Mutating an antibody against a Vibrio DUF2787 protein

The antibody Fv studied here covers a surface of strands and neighbouring loops on a DUF2787 domain-containing protein from Vibrio, where aromatic, aliphatic and charged side chains mingle. All structures and outcomes below are computational predictions, judged at the interface, rather than measurements.

Target: MIEKHYGDLTLNSKLHQQLEQTIARYSIPKDTTRIALNCRNTSYYKTKEGVAPVEIQLKRENSRSDWNLVFVANFTYQDQATDSLDVYLYFHLLNHWCYQPDAGAASLSHPITTKVFQAWMCAFHEHLTQHVFDDIQVTQVR

Starting antibody: VH: QITLKESGPTLVKPTQTLTLTCTFSGFSEPIKLVVESWIRQPPGKALEWLALIIFRTGARNNPSLKSRLTVTKDTSKNQVVLTMTNMDPVDTATYYCARYDMYTEREYWGQGTLVTVSS VL: DIQMTQSPSSLSTSVGDRVTITCRASQGNSKDPAWYQQKPGKAPKLLIYETDILDSGVASRFSGSGSGTDFTFTISSLQPEDVATYFCQQFDPSQLTFGQGTKLEIK

Predicted starting complex, target first:
Amino acid sequence: MIEKHYGDLTLNSKLHQQLEQTIARYSIPKDTTRIALNCRNTSYYKTKEGVAPVEIQLKRENSRSDWNLVFVANFTYQDQATDSLDVYLYFHLLNHWCYQPDAGAASLSHPITTKVFQAWMCAFHEHLTQHVFDDIQVTQVR
Amino acid sequence: QITLKESGPTLVKPTQTLTLTCTFSGFSEPIKLVVESWIRQPPGKALEWLALIIFRTGARNNPSLKSRLTVTKDTSKNQVVLTMTNMDPVDTATYYCARYDMYTEREYWGQGTLVTVSS
Amino acid sequence: DIQMTQSPSSLSTSVGDRVTITCRASQGNSKDPAWYQQKPGKAPKLLIYETDILDSGVASRFSGSGSGTDFTFTISSLQPEDVATYFCQQFDPSQLTFGQGTKLEIK
Repeated sequence: MIEKHYGDLTLNSKLHQQLEQTIARYSIPKDTTRIALNCRNTSYYKTKEGVAPVEIQLKRENSRSDWNLVFVANFTYQDQATDSLDVYLYFHLLNHWCYQPDAGAASLSHPITTKVFQAWMCAFHEHLTQHVFDDIQVTQVR
Repeated sequence: QITLKESGPTLVKPTQTLTLTCTFSGFSEPIKLVVESWIRQPPGKALEWLALIIFRTGARNNPSLKSRLTVTKDTSKNQVVLTMTNMDPVDTATYYCARYDMYTEREYWGQGTLVTVSS
Repeated sequence: DIQMTQSPSSLSTSVGDRVTITCRASQGNSKDPAWYQQKPGKAPKLLIYETDILDSGVASRFSGSGSGTDFTFTISSLQPEDVATYFCQQFDPSQLTFGQGTKLEIK
């Protein structure tokens, strides 16, 4: 199970269900306490256009504990000439802060940043539903 | 081998500007989710945070020193630079750079460089 | 402003004893501190991160615990090589926060 509530923040219920279904498709070792979910559209790396890759990290105390989302983020190329990805939006759910390139770090408890996060979740859910990501992987962090 | 190396002058006169460079090496992938920090420790005293940069643009300076500090990042050189104006003998300390990896939440420190401020 | 208050400031005890050091954060949303060991003239060495995760190569006698604003660092059986200053540290996007440090000595 994945925790839905992070202080005043609540995951979108449809996204939450989809994340649980996605994680359930992977055999995660019992001693694993932190994983990374990476959702990629492989054409984005070639064209540098379209839906940018997403990373979500989850952690748990032990195999009997629920997963907590640590952060969610996406990554973009700055322009067509750049050959490396950089973080674009970053939301640290456990510690309640976020990052945007034009604004830097800010509290995720502020109404404006909460709305940005809610919009991000809605877009990510729609991309998952529409099968925009052709490469979805779960990897062990620790 | 992951390494952080502080470089710059070890002796500075009062009123001069100190410039320190931190060079990062040994990170196996392009590190996207990092926070770089500058910290100092006067001899025999506690650690004092100076500044941090979150990812590309989120610079923050210690409020007690904020007008004296400038921190910049050059990703093409894998470097972060601290500039501190109007140095005084009380600023004598070992200066450290550090990098926090938000992916693993593990922090790496340089070996430190002692900067002595004397007339 | 987030502050970390560490206690005790110094501790003198015997080899084999259990050592307990605490850090208290000034605000209730503080979590996931790290604990460092620093010997004279050396850079701080990371022992524990994320409250209770031992860094690679760190002896199992070191441990961490806590939640909310109250965090504890423990050495289960003090060894002679553990003489050092210990401090807690927390990352926050507005600042790094350090405890004042605890000098640990052997009687």

Antibody residues are marked HC (heavy chain) or LC (light chain), and unmarked residues belong to the target. Numbering runs sequentially along each chain. Each design is built from, and compared with, the best design so far.

The first design changes HC L to F at position 33, HC Y to E at 103 and LC D to N at 92, and is predicted to diminish binding greatly. Originally, HC L33 in CDR-H1 nestles among F71, F75, V87 and Y90, while HC Y103 in CDR-H3 lies against A36, E55, Q57 and V141. Phenylalanine may crowd the first site, but the variant cannot be placed reliably.

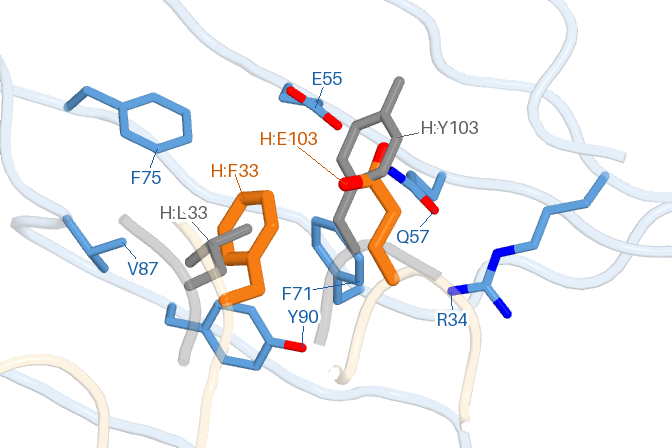
HC L33F and Y103E near R34, E55, F71 and Y90, with old side chains gray, new ones orange and target residues blue. Dashes in these pictures mark polar contacts in a single prediction; only those that persist from model to model count as bonds in the text.

Mutating HC K to L at 32, R to H at 56 and T to I at 57, with LC D to Q at 32, is predicted to diminish binding sharply. The original residues touch F75 and L85, hydrogen-bond to Q78, hydrogen-bond to Y99 and pair with K59, respectively. Lost polar partners may matter, though the new arrangement is uncertain.

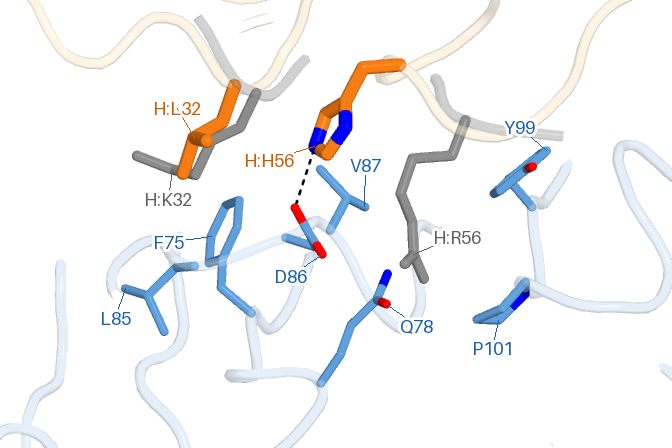
HC K32L and R56H near F75, Q78, L85 and D86.

Next come HC K to L at 32, R to Y at 56, R to W at 60 and Y to S at 103, together predicted to diminish binding severely. Serine could hardly cover the surface that tyrosine does, but without a dependable structure no single mutation can be blamed.

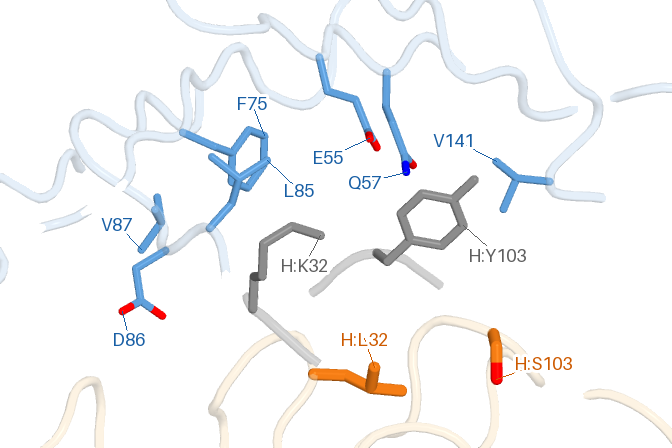
HC Y103S and K32L laid onto the earlier pose, near E55, Q57, F75 and L85.

With HC I to F at 54, T to H at 57 and Y to K at 103, plus LC K to S at 31, predicted binding again diminishes greatly. HC I54 in CDR-H2 originally rests on W97, where a ring might fit poorly, but the new contacts are unresolved.

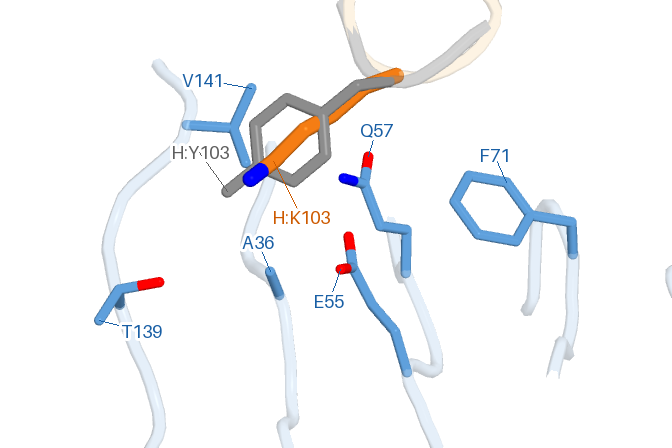
HC Y103K near A36, E55, Q57 and V141.

Changing HC R to K at 56, HC T to N at 57 and LC D to N at 92 is predicted to leave binding about the same. Lysine gives up arginine's hydrogen bond to Q78, while HC N57 keeps the bond to Y99 and adds one to the P101 backbone. These effects may cancel, and the starting antibody is retained.

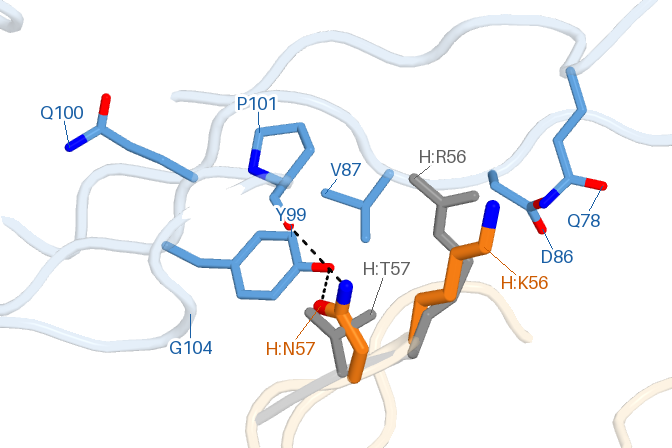
HC R56K and T57N near Q78, D86, Y99 and P101.

The combination of HC K to D at 32, HC R to N at 56, LC K to Y at 31 and LC F to S at 91 is predicted to diminish binding markedly. No trustworthy pose emerges, but removing the LC F91 ring from W97 and a positive charge from beside D86 could both cost.

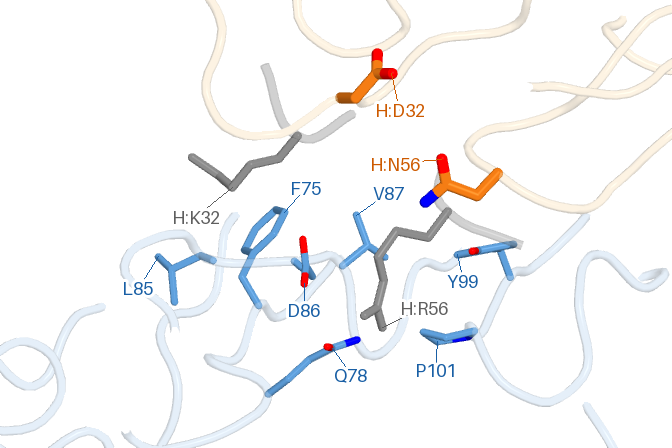
HC R56N and K32D near F75, Q78, L85 and D86.

Another design takes HC F to W at 55, HC G to N at 58 and LC Y to F at 49, and is predicted to diminish binding steeply. HC F55 sits among V87, Y90, W97 and Y99, perhaps too snugly for tryptophan, although the variant's placement is unclear.

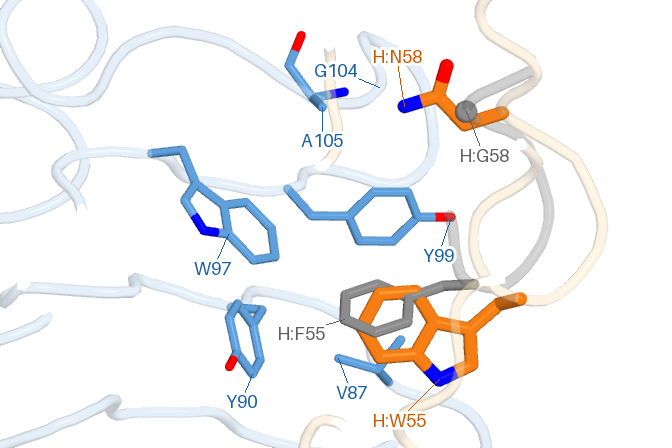
HC F55W and G58N near V87, Y90, W97 and Y99.

Together, HC R to Q at 56, HC Y to F at 103 and LC D to Q at 32 are predicted to diminish binding. Phenylalanine preserves tyrosine's packing, but the CDR-H3 backbone bonds to R34, Q57 and R142 disappear, as do the Q78 hydrogen bond and LC D32's salt bridge with K59. Those polar losses probably contribute.

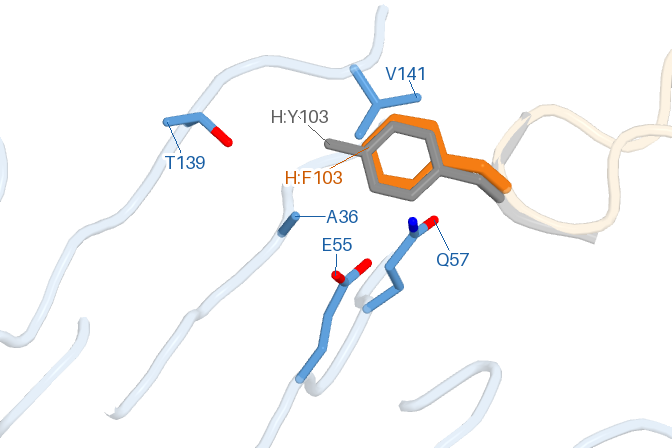
HC Y103F near A36, E55, Q57 and V141.

Swapping HC L to I at 33, R to M at 56 and T to I at 57 is predicted to diminish binding greatly. The new CDR-H2 side chains are ill-suited to hydrogen-bonding with Q78 and Y99, a tentative explanation because the pose is unsettled.

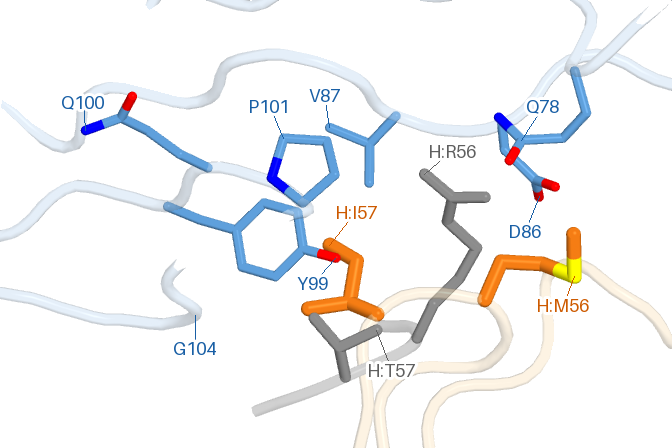
HC R56M and T57I laid onto the earlier pose, near Q78, D86 and Y99.

For LC Y to F at 49, I to L at 53 and P to L at 93, the prediction is greatly diminished binding. LC L93 in CDR-L3 still meets W97, but LC L53 only grazes R142, and heavy-chain contacts with L85 and Q57 are lost. These modest changes do not fully explain the drop.

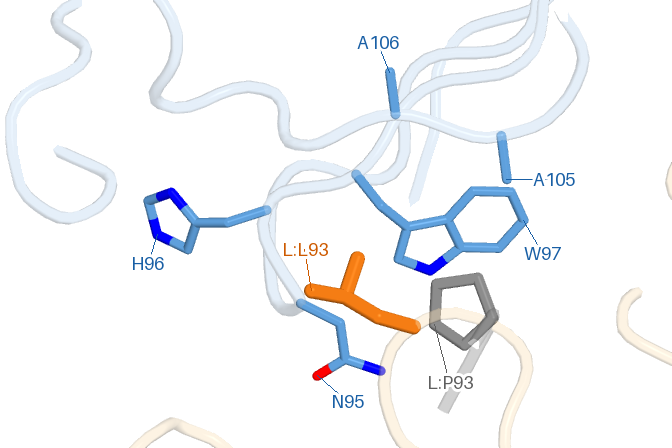
LC P93L near N95, H96 and W97.

Mutating HC T to N at 57, M to L at 102 and Y to E at 103 is predicted to boost binding. HC N57 bonds to the P101 backbone as well as Y99. HC L102 stays on W97, loses Y90 and gains a backbone hydrogen bond to R34. HC E103 trades tyrosine's packing for another bond to Q57, though it sits near the like-charged E55. The added bonds may outweigh that repulsion, and all three mutations are carried forward.

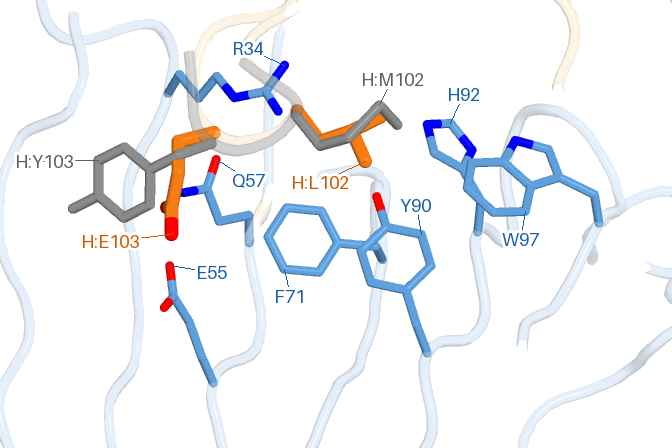
HC Y103E and M102L near R34, E55, Q57 and W97.

On that background, HC R to K at 56 and E to R at 103, with LC D to S at 32 and D to N at 92, are predicted to boost binding further. HC R103 replaces the repulsion with a salt bridge to E55. HC K56 hydrogen-bonds to Q78, which arginine merely touches in the parent, and pairs with D86. The LC mutations change no contacts, so charge matching is the likelier cause. This becomes the best design so far.

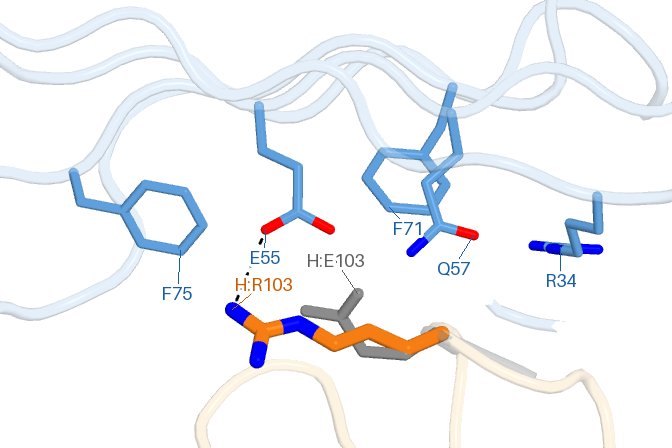
HC E103R near R34, E55 and Q57.

Changing HC K to D at 32, HC R to S at 103 and LC I to V at 53 is predicted to diminish binding sharply. The HC mutations remove salt bridges to D86 and E55, and LC V53 leaves R142. The antibody shifts, possibly for want of these anchors.

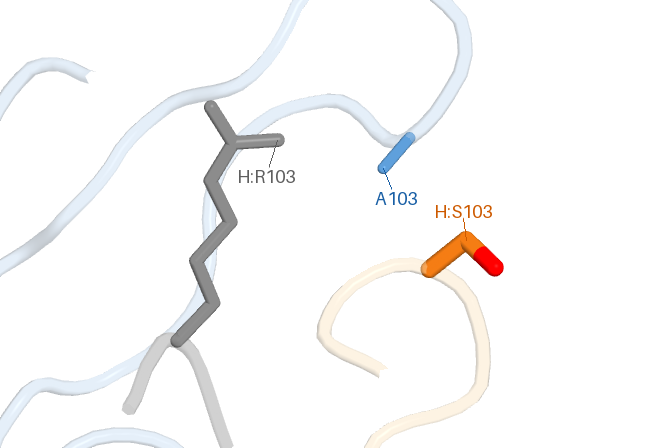
HC R103S near target A103, with the old binder laid onto the new pose.

A design with HC K to P at 32, HC G to S at 58 and LC N to I at 29 is predicted to boost binding. Where glycine has no lasting contact, HC S58 meets Y99 and G104 and hydrogen-bonds to the A105 backbone. Proline forfeits a D86 salt bridge and HC K56 loses its Q78 bond, but HC I31 settles onto F75, L85 and D86, perhaps because proline reshapes CDR-H1. LC I29 stays clear of the target. All three mutations are kept.

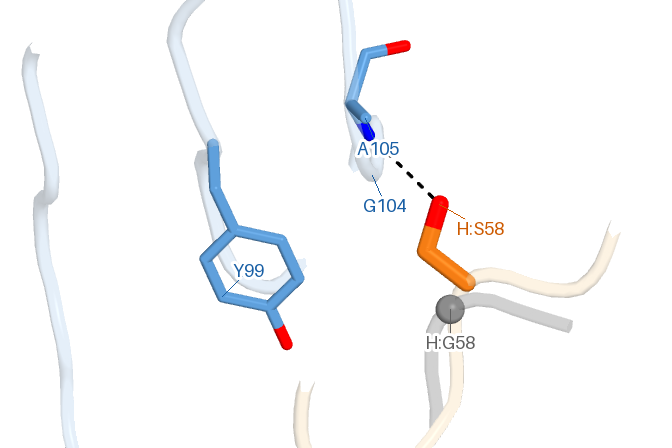
HC G58S near Y99, G104 and A105.

Introducing HC N to Y at 57, HC S to Q at 58 and LC Y to W at 49 is predicted to diminish binding. HC Y57 bonds to D86 instead of Y99, and HC Q58 retains only G104. Tryptophan, in the framework, leans on R142, apparently without making up the difference.

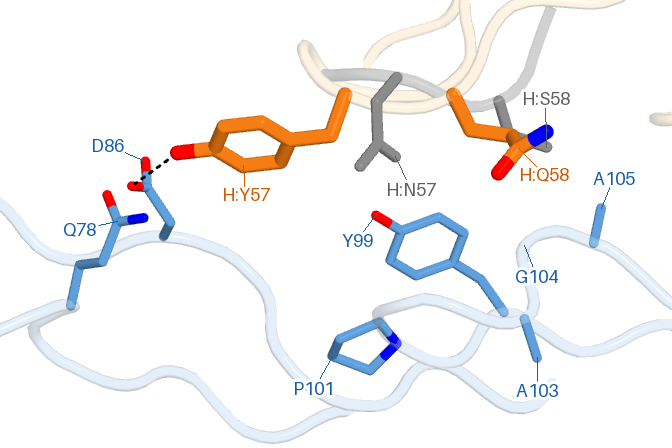
HC N57Y and S58Q near D86, Y99, G104 and A105.

With HC L to D at 33, N to D at 57 and L to Y at 102, predicted binding diminishes greatly. HC D33 withdraws from the hydrophobic cluster, probably because burying a charge is costly. HC Y102 reaches F71 and F75 but leaves R34 and W97, while HC D57 keeps the Y99 bond.

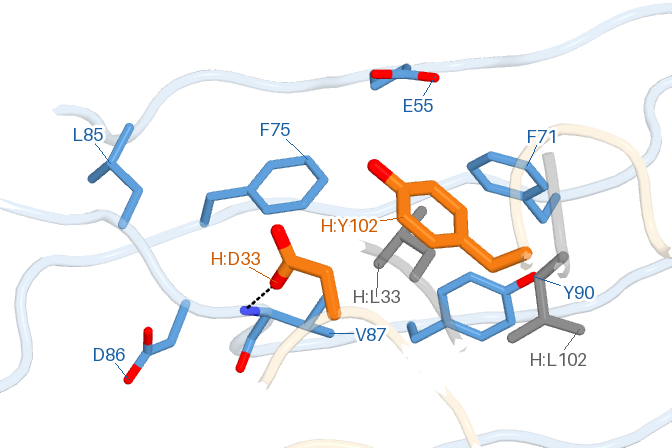
HC L102Y and L33D near F71, F75, V87 and Y90.

Mutating HC F to N at 55 and L to G at 102, with LC Y to F at 49 and F to L at 91, is predicted to diminish binding severely. Both HC positions lose their close fit against Y90 and W97, and HC I31 loses its contacts. Uncovering this aromatic surface is a plausible cause.

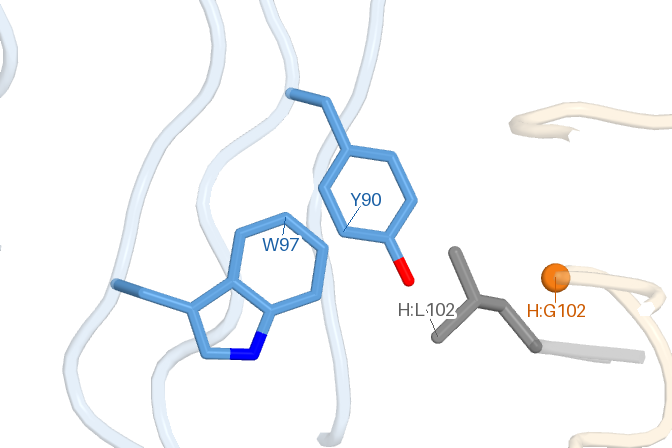
HC L102G near Y90 and W97.

The best design overall carries HC P32, K56, N57, S58, L102 and R103 with LC I29, S32 and N92, a set predicted to boost binding greatly over the start, with a confidently modelled interface.

Final antibody: VH: QITLKESGPTLVKPTQTLTLTCTFSGFSEPIPLVVESWIRQPPGKALEWLALIIFKNSARNNPSLKSRLTVTKDTSKNQVVLTMTNMDPVDTATYYCARYDLRTEREYWGQGTLVTVSS VL: DIQMTQSPSSLSTSVGDRVTITCRASQGISKSPAWYQQKPGKAPKLLIYETDILDSGVASRFSGSGSGTDFTFTISSLQPEDVATYFCQQFNPSQLTFGQGTKLEIK

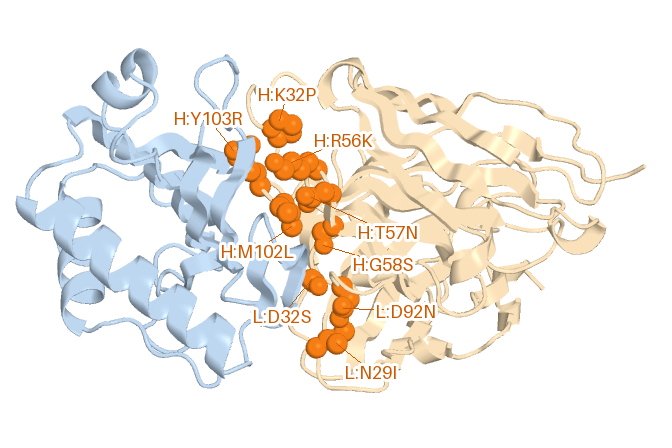
The final complex, with the target pale blue, the antibody pale orange and mutated side chains as orange spheres.

The predictions favor a hydrophobic centre: leucine at HC 33 against F71, F75, V87 and Y90, phenylalanine at HC 55 and leucine at HC 102 over Y90 and W97, and support from HC I31, HC I54 and LC P93. Around it, they favor complementary charges, with HC R103 facing E55, and HC E105 and LC E50 facing the basic patch of R34, K59 and R142. Compact polar side chains suit HC 57 and 58, bonding to Y99 and A105, while the CDR-H3 backbone holds R34 and R142. Since mutations always come in groups, the cautions are inferences: avoid charge or added bulk at HC 33, large residues at HC 57 and 58, serine at HC 103, and stripping the hydrophobic side chains from HC 55 and 102.